The target is thioredoxin: MFDAHPVDADGASFEKHISRNDIPVLVDVWAPWCGPCRMMAPAFAEAAGVLEPEVRLIKLNSENEPQISSKLGIRGIPTMLLYKDGREVGRVSGAMSARQIVDWARAQLASA

The starting nanobody, numbered sequentially rather than by an antibody scheme: QVQLVESGGGLVQAGASLRLSCAASGSSINSDGAWFGWYRQAPGKQRELVAAISSGYGLTNYADSVKGRFTISRDRAKNMVYLQMNSLKPEDTAVYYCNFQNGFVRRPGESWGQGTQVTVSS

Here is the predicted structure of the unmutated complex.
């Protein structure tokens, strides 16, 4: 089995990830100055190992991509966004464990 | 604004336990993006993160040097954050600080307590 790892998205790739994937995309919006974001990073990577390839996990550095973060209406971080078929189907703010991330994502997809 | 008041420090022998408490107050302490941490600073050293807990979901993280010995917890109803410190070692001697981060992108905020001394004698 391959270990799955979240992919870092940027201005060039973000729209492609959310609009061109045949599978749902879970986005972790974070920043280097955000301690809780950095502490959630291992949990997000662990969740990728459980959810991929059924859900693609990507990271968006809000400091590097402030225009994207602003368009998405990101007010606090960490924030996760779940996309399906190019549309946002859920969002949640606050650092979560890997189990919480997996359960949240699956719950959103079940009700979408 | 968020205010933090630590208590529970003291002088103990190696192998003992202490429980630090942090009383938190302020309107944003329960926001989903918020985070509480315990940091410590020994003389001549940089302040280091010891343990952290998310405000909304209970995610915890620990420095390698304290894993298995220290436990961070939160009582949301009482607005308390605790650090249970077991099997204390002389190298745990430091001033311990409670920390809060609000997680806001546009108005990031961070608050610190005054610190409480923990001294572990050999």
């Amino acid at each position: 089995m391959f270990d799955a790892h979240p992919v870092d998205a940027d201005g060039a790739s973000f729209e492609k990830h959310i609009s061109r994937n045949d599978i749902p995309v879970l986005v972790d919006v974070w920043a280097p100055w955000c301690g809780p974001c950095r502490m959630m990073a291992p949990a997000f990577a662990e969740a990728a190992g459980v959810l991929e390839p059924e859900v693609r996990l990507i990271k968006l550095n809000s400091e590097n991509e402030p225009q994207i973060s602003s368009k998405l209406g990101i007010r606090g971080i960490p924030t996760m966004l779940l996309y399906k078929d190019g549309r946002e189907v859920g969002r949640v703010s606050g650092a979560m464990s890997a189990r919480q991330i997996v359960d949240w994502a699956r719950a959103q997809l079940a009700s979408a | 604004q968020v205010q933090l008041v630590e208590s529970g420090g003291g002088l103990v022998q190696a192998g003992a336990s202490l429980r630090l408490s942090c009383a938190a107050s302020g309107s944003s302490i329960n926001s989903d993006g918020a985070w509480f941490g315990w940091y410590r600073q020994a003389p001549g050293k940089q302040r280091e993160l010891v343990a952290a807990i998310s405000s909304g979901y209970g995610l915890t993280n620990y420095a390698d040097s304290v894993k298995g010995r220290f436990t961070i917890s939160r009582d949301r109803a009482k607005n308390m954050v605790y650090l249970q410190m077991n099997s204390l070692k002389p190298e745990d001697t430091a001033v311990y600080y409670c920390n809060f981060q609000n997680g806001f992108v546009r108005r990031p905020g961070e608050s610190w307590g005054q610190g409480t001394q923990v001294t572990v004698s050999s």

All structures and effects on binding described here are computed predictions, not measurements.

## Candidate 1: D32→S/G103→Y

The affinity of D32→S/G103→Y probably sinks below that of the starting sequence, which remains the parent. There, binder D32 in CDR1 rests against target S93, and G103 in CDR3 forms a backbone hydrogen bond with target I77. The variant has no reliable placement, so we cannot tell which substitution does the harm.

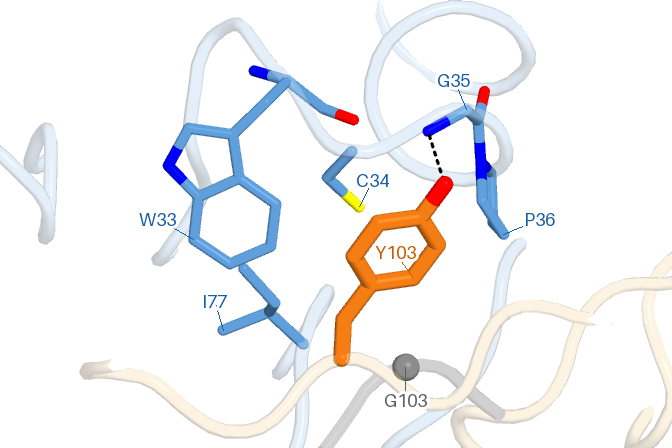
G103→Y beside target W33, C34, G35, P36 and I77, with the old residue gray, the new one orange and the target blue. Only one of the repeated predictions is pictured each time, with dashes for its possible hydrogen bonds; the text goes by what most predictions agree on, which may be fewer bonds.

## Candidate 2: N61→L/V105→A

When N61→L/V105→A is modeled, the complex is destabilized. Binder N61 originally touches target M39, while V105 lies along the target's R75–I77 loop, bonding to the R75 backbone. Alanine would offer that loop less nonpolar surface, but the variant's position is too uncertain to confirm this.

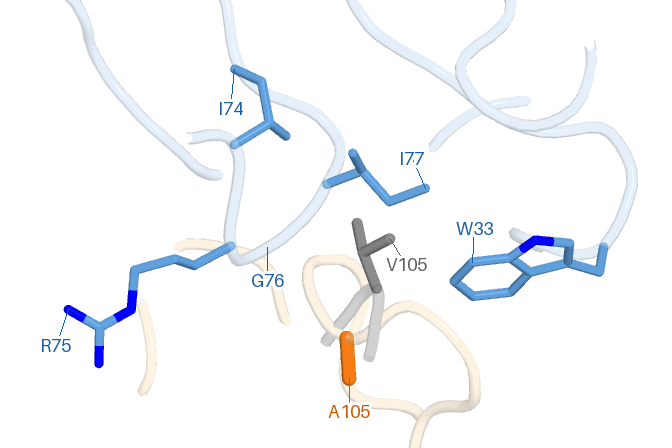
V105→A, overlaid on the parent's pose, near target W33 and I74–I77.

## Candidate 3: G103→S

G103→S alone shows reduced predicted binding. It adds a small polar side chain where the binder's backbone meets target I77. No dependable pose emerges, so why serine does poorly in this background is unclear.

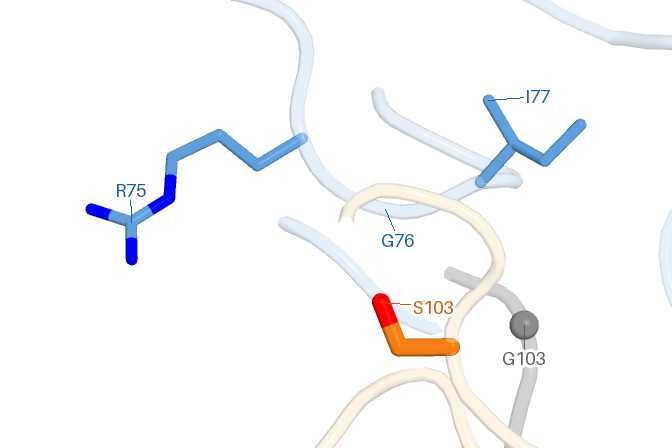
G103→S, overlaid on the parent's pose, beside target R75, G76 and I77.

## Candidate 4: W35→M/R106→F

With W35→M/R106→F, the predicted grip tightens, making this the parent sequence. Binder M35 keeps the tryptophan's contacts with target P36 and M39 and trades A95 for G35. A flexible nonpolar chain may fit this helix better than a rigid ring. Binder residue 106 only grazes the target before and after, though its contribution cannot be separated.

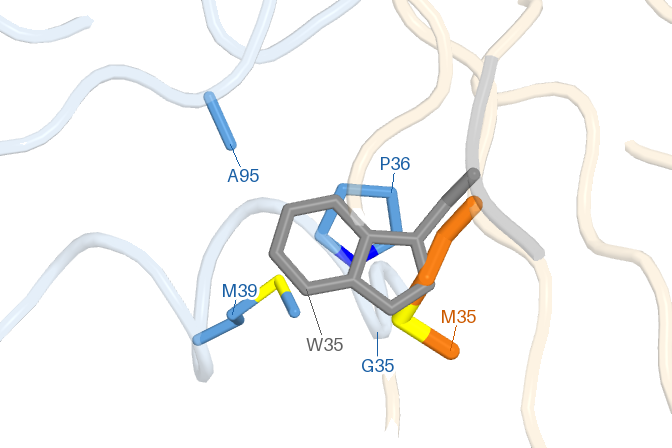
W35→M among target G35, P36, M39 and A95.

## Candidate 5: N61→D/P108→K

One would expect N61→D/P108→K to bind about as tightly as the parent sequence, which is retained. Binder D61 hardly reaches target M39, K108 gives up the proline's contact with target W33, and V105 loses target R75 and G76. New contacts may compensate: binder F104 meets target G76 and S93, and Y57 bonds to the S93 backbone.

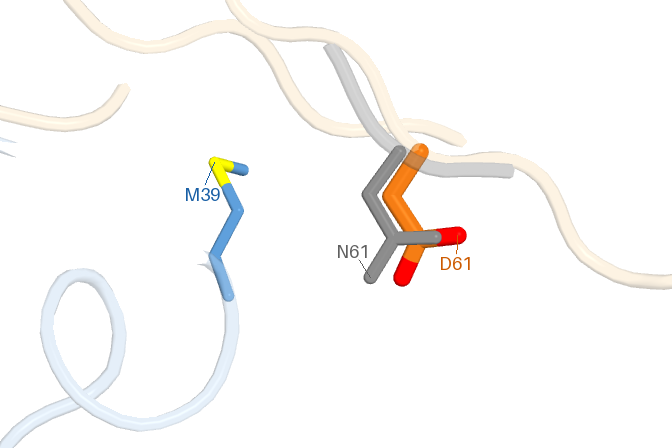
N61→D next to target M39.

## Candidate 6: A34→G/G103→S

Affinity probably rises with A34→G/G103→S, and both substitutions are carried forward. Binder S103 keeps the backbone bond to target I77, adds another hydrogen bond to that backbone and packs against the residue. Binder position 34 loses a faint contact with target P36. Since serine alone was unfavorable earlier, its value seems to depend on G34, the inherited M35 and F106, or both changes.

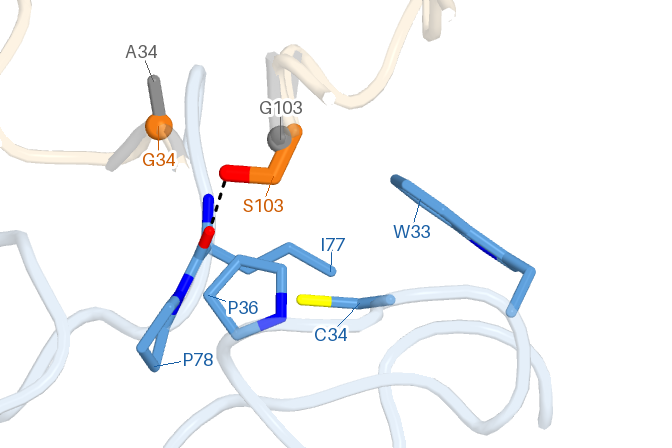
G103→S and A34→G near target W33, C34, P36, I77 and P78.

## Candidate 7: G33→T

Modeling G33→T stabilizes the complex, and threonine joins the parent sequence. The glycine only skimmed the surface, whereas binder T33 nestles against target G76, I77 and S93, plausibly filling space between loop and strand. Binder Y57 also gains a bond to the target S93 backbone, while S103 exchanges its extra hydrogen bond for contact with target W33.

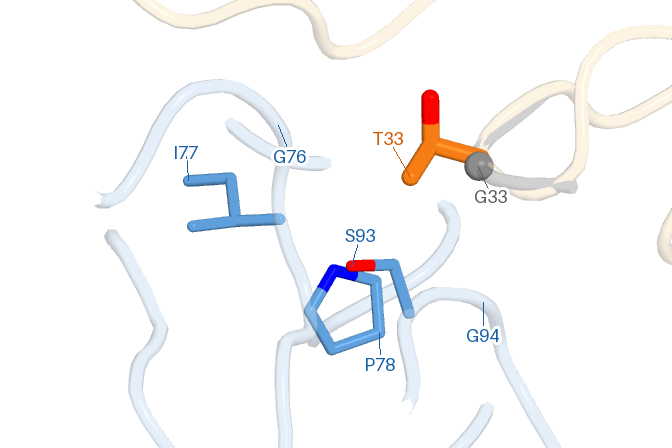
G33→T with target G76, I77, P78, S93 and G94.

## Candidate 8: Y57→K/P108→I

Y57→K/P108→I shows greatly reduced predicted binding. Binder Y57 in CDR2 covers target G94–M96 and hydrogen-bonds to S93 and Q100; lysine retains only the M96 contact. Binder I108 still meets target W33, as proline did, so losing the broad aromatic ring is the likelier cause.

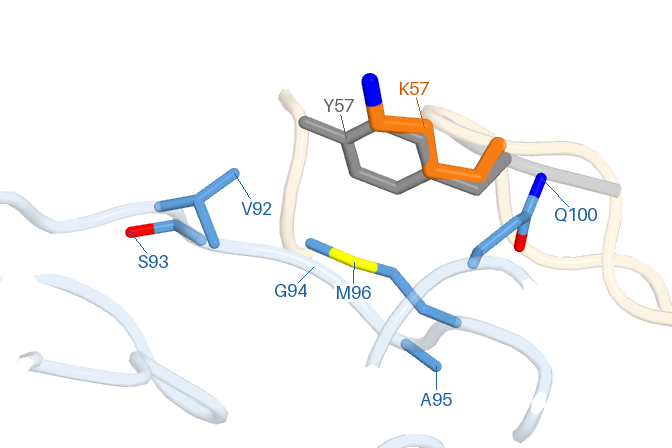
Y57→K beside target V92–M96 and Q100.

## Candidate 9: L59→I/F104→W

The modeled grip of L59→I/F104→W loosens. Binder L59 spans target M39, M40 and A95–S97, but isoleucine, branching nearer the backbone, misses M40 and A95. Binder S54 and Y57 also lose their bonds to the target A95 and S93 backbones. Either ring at binder 104 stays peripheral, which points toward a disturbed CDR2 fit.

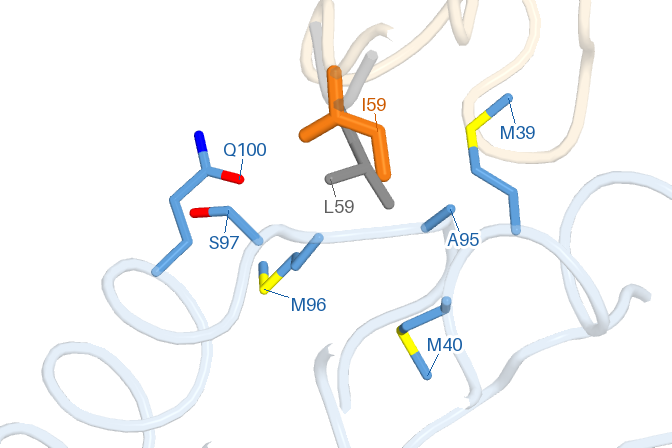
L59→I among target M39, M40, A95–S97 and Q100.

## Candidate 10: A52→G/F106→L

A52→G/F106→L is expected to bind about as well as the parent sequence and is not adopted. Binder position 52 brushes target M39 either way, and 106 goes from no stable contact to grazing target R75. Neither appears to bear much load.

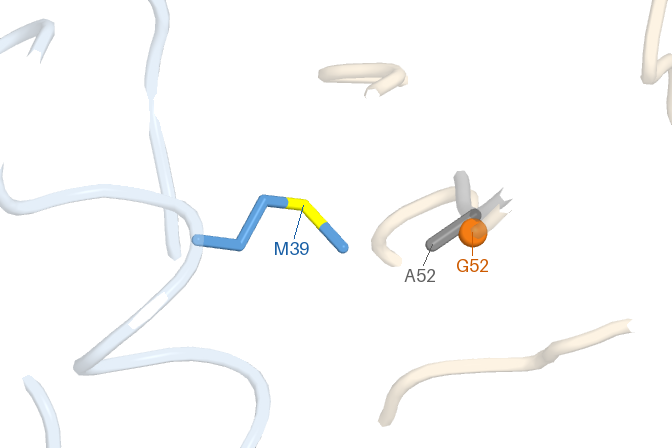
A52→G near target M39.

## Candidate 11: Y57→N/V105→A

The affinity of Y57→N/V105→A probably falls far below the parent's. Binder N57 hydrogen-bonds to target A95 and Q100, and A105 keeps the backbone bond to target R75. However, their packing on target G94–M96 and I74–I77 disappears, as does binder S54's hold on A95. Hydrogen bonds apparently cannot replace that buried surface.

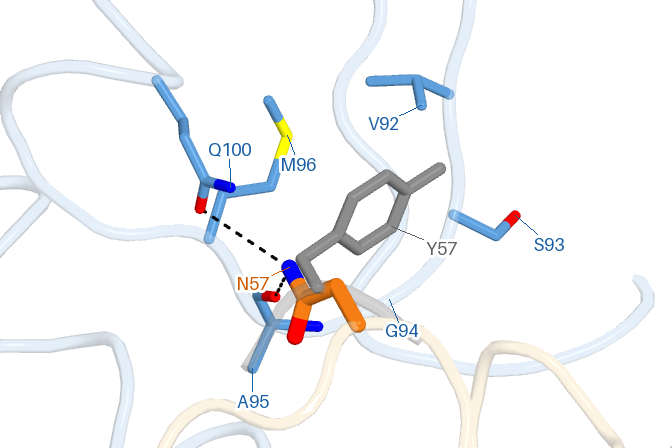
Y57→N alongside target V92–M96 and Q100.

## Candidate 12: L59→M/F104→Y

The modeled complex is essentially unaffected by L59→M/F104→Y, so the parent sequence stands. Binder M59 reaches the same target residues as leucine, including M40 and A95, suggesting that another pliable hydrophobic chain can serve. Binder Y104, like phenylalanine, stays at the margin.

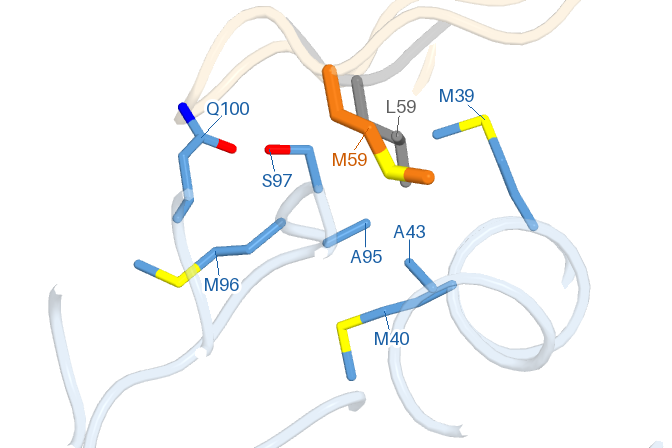
L59→M among target M39, M40, A43, A95–S97 and Q100.

## Candidate 13: L59→Q

L59→Q shows weaker computed binding. Glutamine gains hydrogen bonds to the target M39 and M96 backbones but loses contact with M40. Burying an amide among methionines probably costs more in lost hydration than those bonds repay.

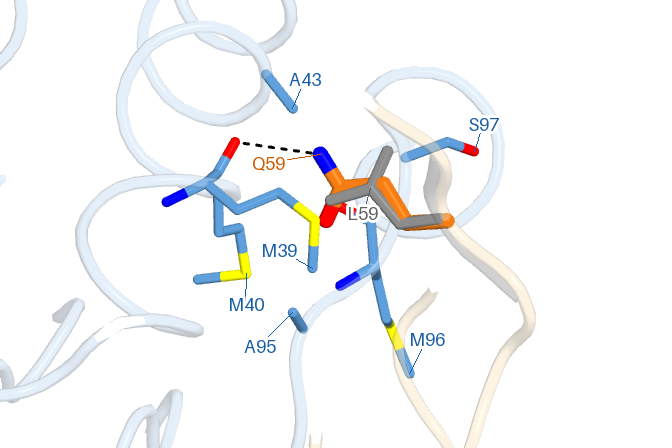
L59→Q with target M39, M40, A43 and A95–S97.

## Candidate 14: G34→S/S103→F

With G34→S/S103→F, the predicted grip loosens sharply. Binder F103 keeps the backbone bond to target I77 and contact with W33, but packs against C34 and P36 instead of I77. Binder S34 makes no lasting contact, and CDR2 loses some hold on target S93 and A95. The bulky ring may shift the binder, although neither substitution is isolated.

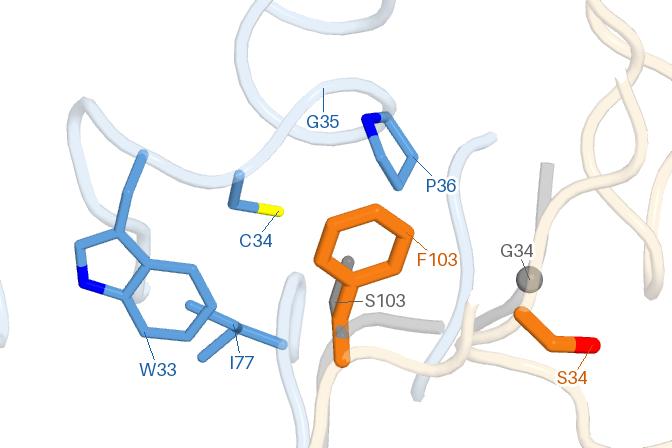
S103→F and G34→S near target W33–P36 and I77.

## Candidate 15: S54→L/S103→E

One would expect S54→L/S103→E to bind far more weakly than the parent sequence. Both binder serines sit against target backbone, S54 at A95 and S103 at I77. Leucine removes a hydroxyl and glutamate brings charge into close quarters, but without a credible pose these explanations remain guesses.

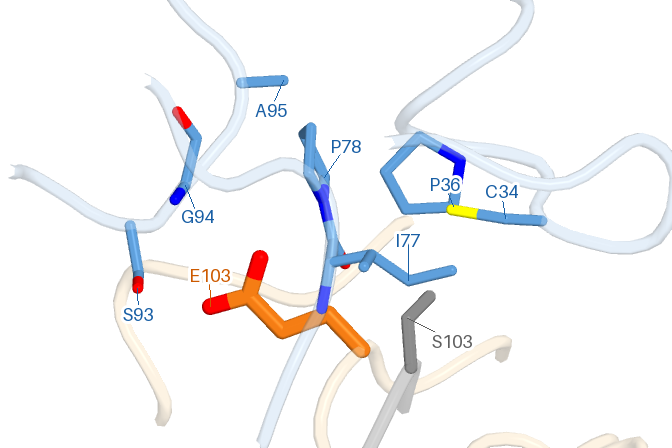
S103→E with target C34, P36, I77, P78 and S93–A95.

## Candidate 16: L59→R/S103→G

Affinity probably drops steeply with L59→R/S103→G. Binder R59 touches target M39 and bonds to its backbone but abandons M40 and A95–S97, as one might expect of a charge on a largely nonpolar patch. Binder G103 keeps the backbone bond yet loses packing against target W33 and I77.

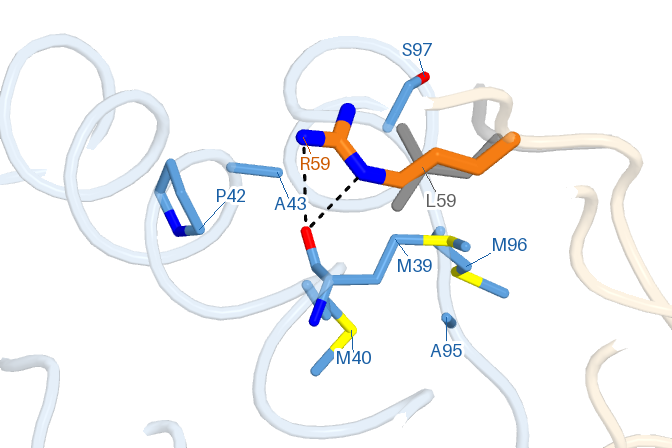
L59→R near target M39, M40, P42, A43 and A95–S97.

## Candidate 17: D32→E/G34→L

When modeled, D32→E/G34→L destabilizes the complex. Both binder positions keep only glancing contacts, 32 with target S93–A95 and 34 with P36, which explains little. The effect may be indirect, since binder S54 and L59 lose packing against target A95 and M40, respectively.

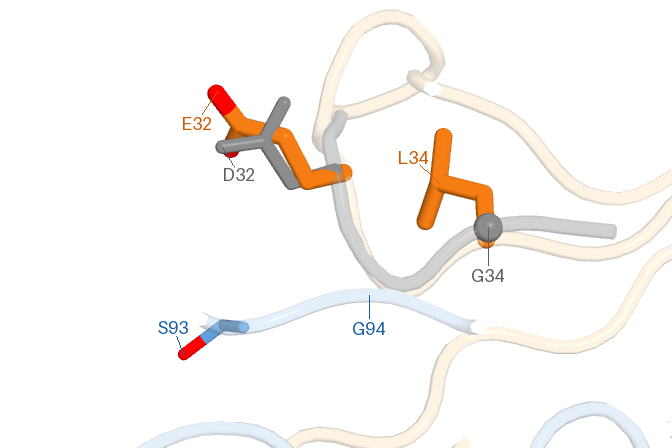
D32→E and G34→L with target S93 and G94.

## Candidate 18: S103→T/V105→I

S103→T/V105→I shows improved predicted binding, and both substitutions are kept. Binder T103 preserves serine's contacts, adds target C34 and P36, and regains the extra hydrogen bond to I77. Binder I105 holds target I74, R75 and I77 but no longer G76. Binder Q101 gains a bond to the target W33 backbone, and Y57 trades its S93 bond for packing on V92. Slightly larger side chains seem to fill the site while preserving backbone pairing, though either could be responsible.

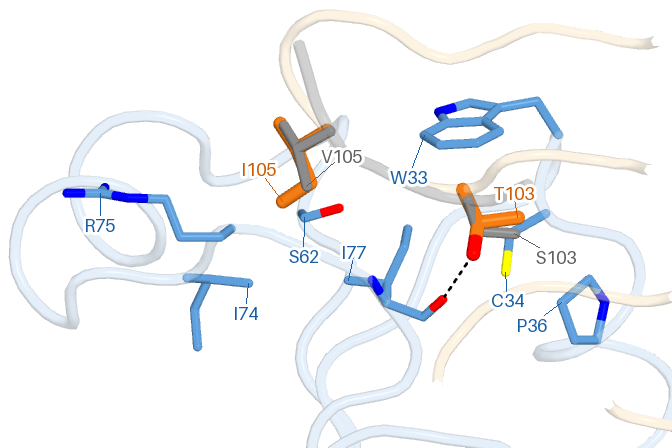
S103→T and V105→I among target W33, C34, P36, S62, I74, R75 and I77.

## The resulting design

The best design carries G33→T/A34→G/W35→M/G103→T/V105→I/R106→F and is predicted to bind far better than the start.

Its sequence: QVQLVESGGGLVQAGASLRLSCAASGSSINSDTGMFGWYRQAPGKQRELVAAISSGYGLTNYADSVKGRFTISRDRAKNMVYLQMNSLKPEDTAVYYCNFQNTFIFRPGESWGQGTQVTVSS

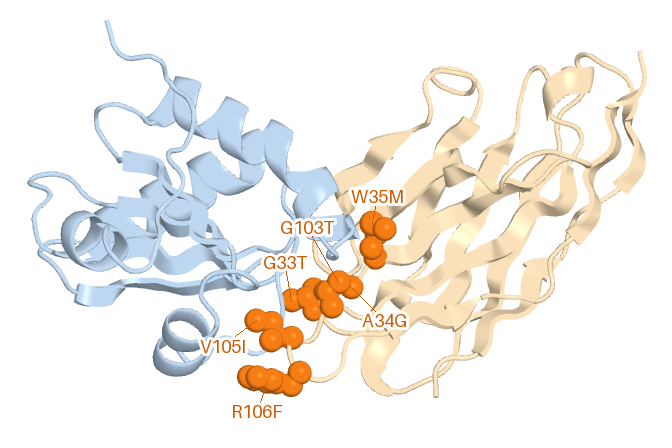
The whole final complex, with the target pale blue, the binder pale orange and side chains that differ from the start as orange spheres.

## What this target wants

The predictions favor a CDR3 that pairs its backbone with target R75 and I77 and packs closely around those bonds. That means a branched hydrophobic residue at binder 105 and, given the revised CDR1, a compact hydroxyl-bearing residue such as threonine at 103. In CDR1 they favor threonine at 33, together with glycine at 34 and methionine at 35, though only T33 was tested alone.

In CDR2, the preferred arrangement is serine at 54 bonding to target A95, tyrosine at 57 covering target G94–M96, and leucine or methionine at 59 bridging target M39, M40 and M96. Binder positions 52, 104 and 106 appear peripheral.

The predictions argue against polar or charged residues at binder 59, aromatic or charged ones at 103, and trimming packing surface from 57 or 105. Extra hydrogen bonds do not appear to make up for lost hydrophobic contact on this surface.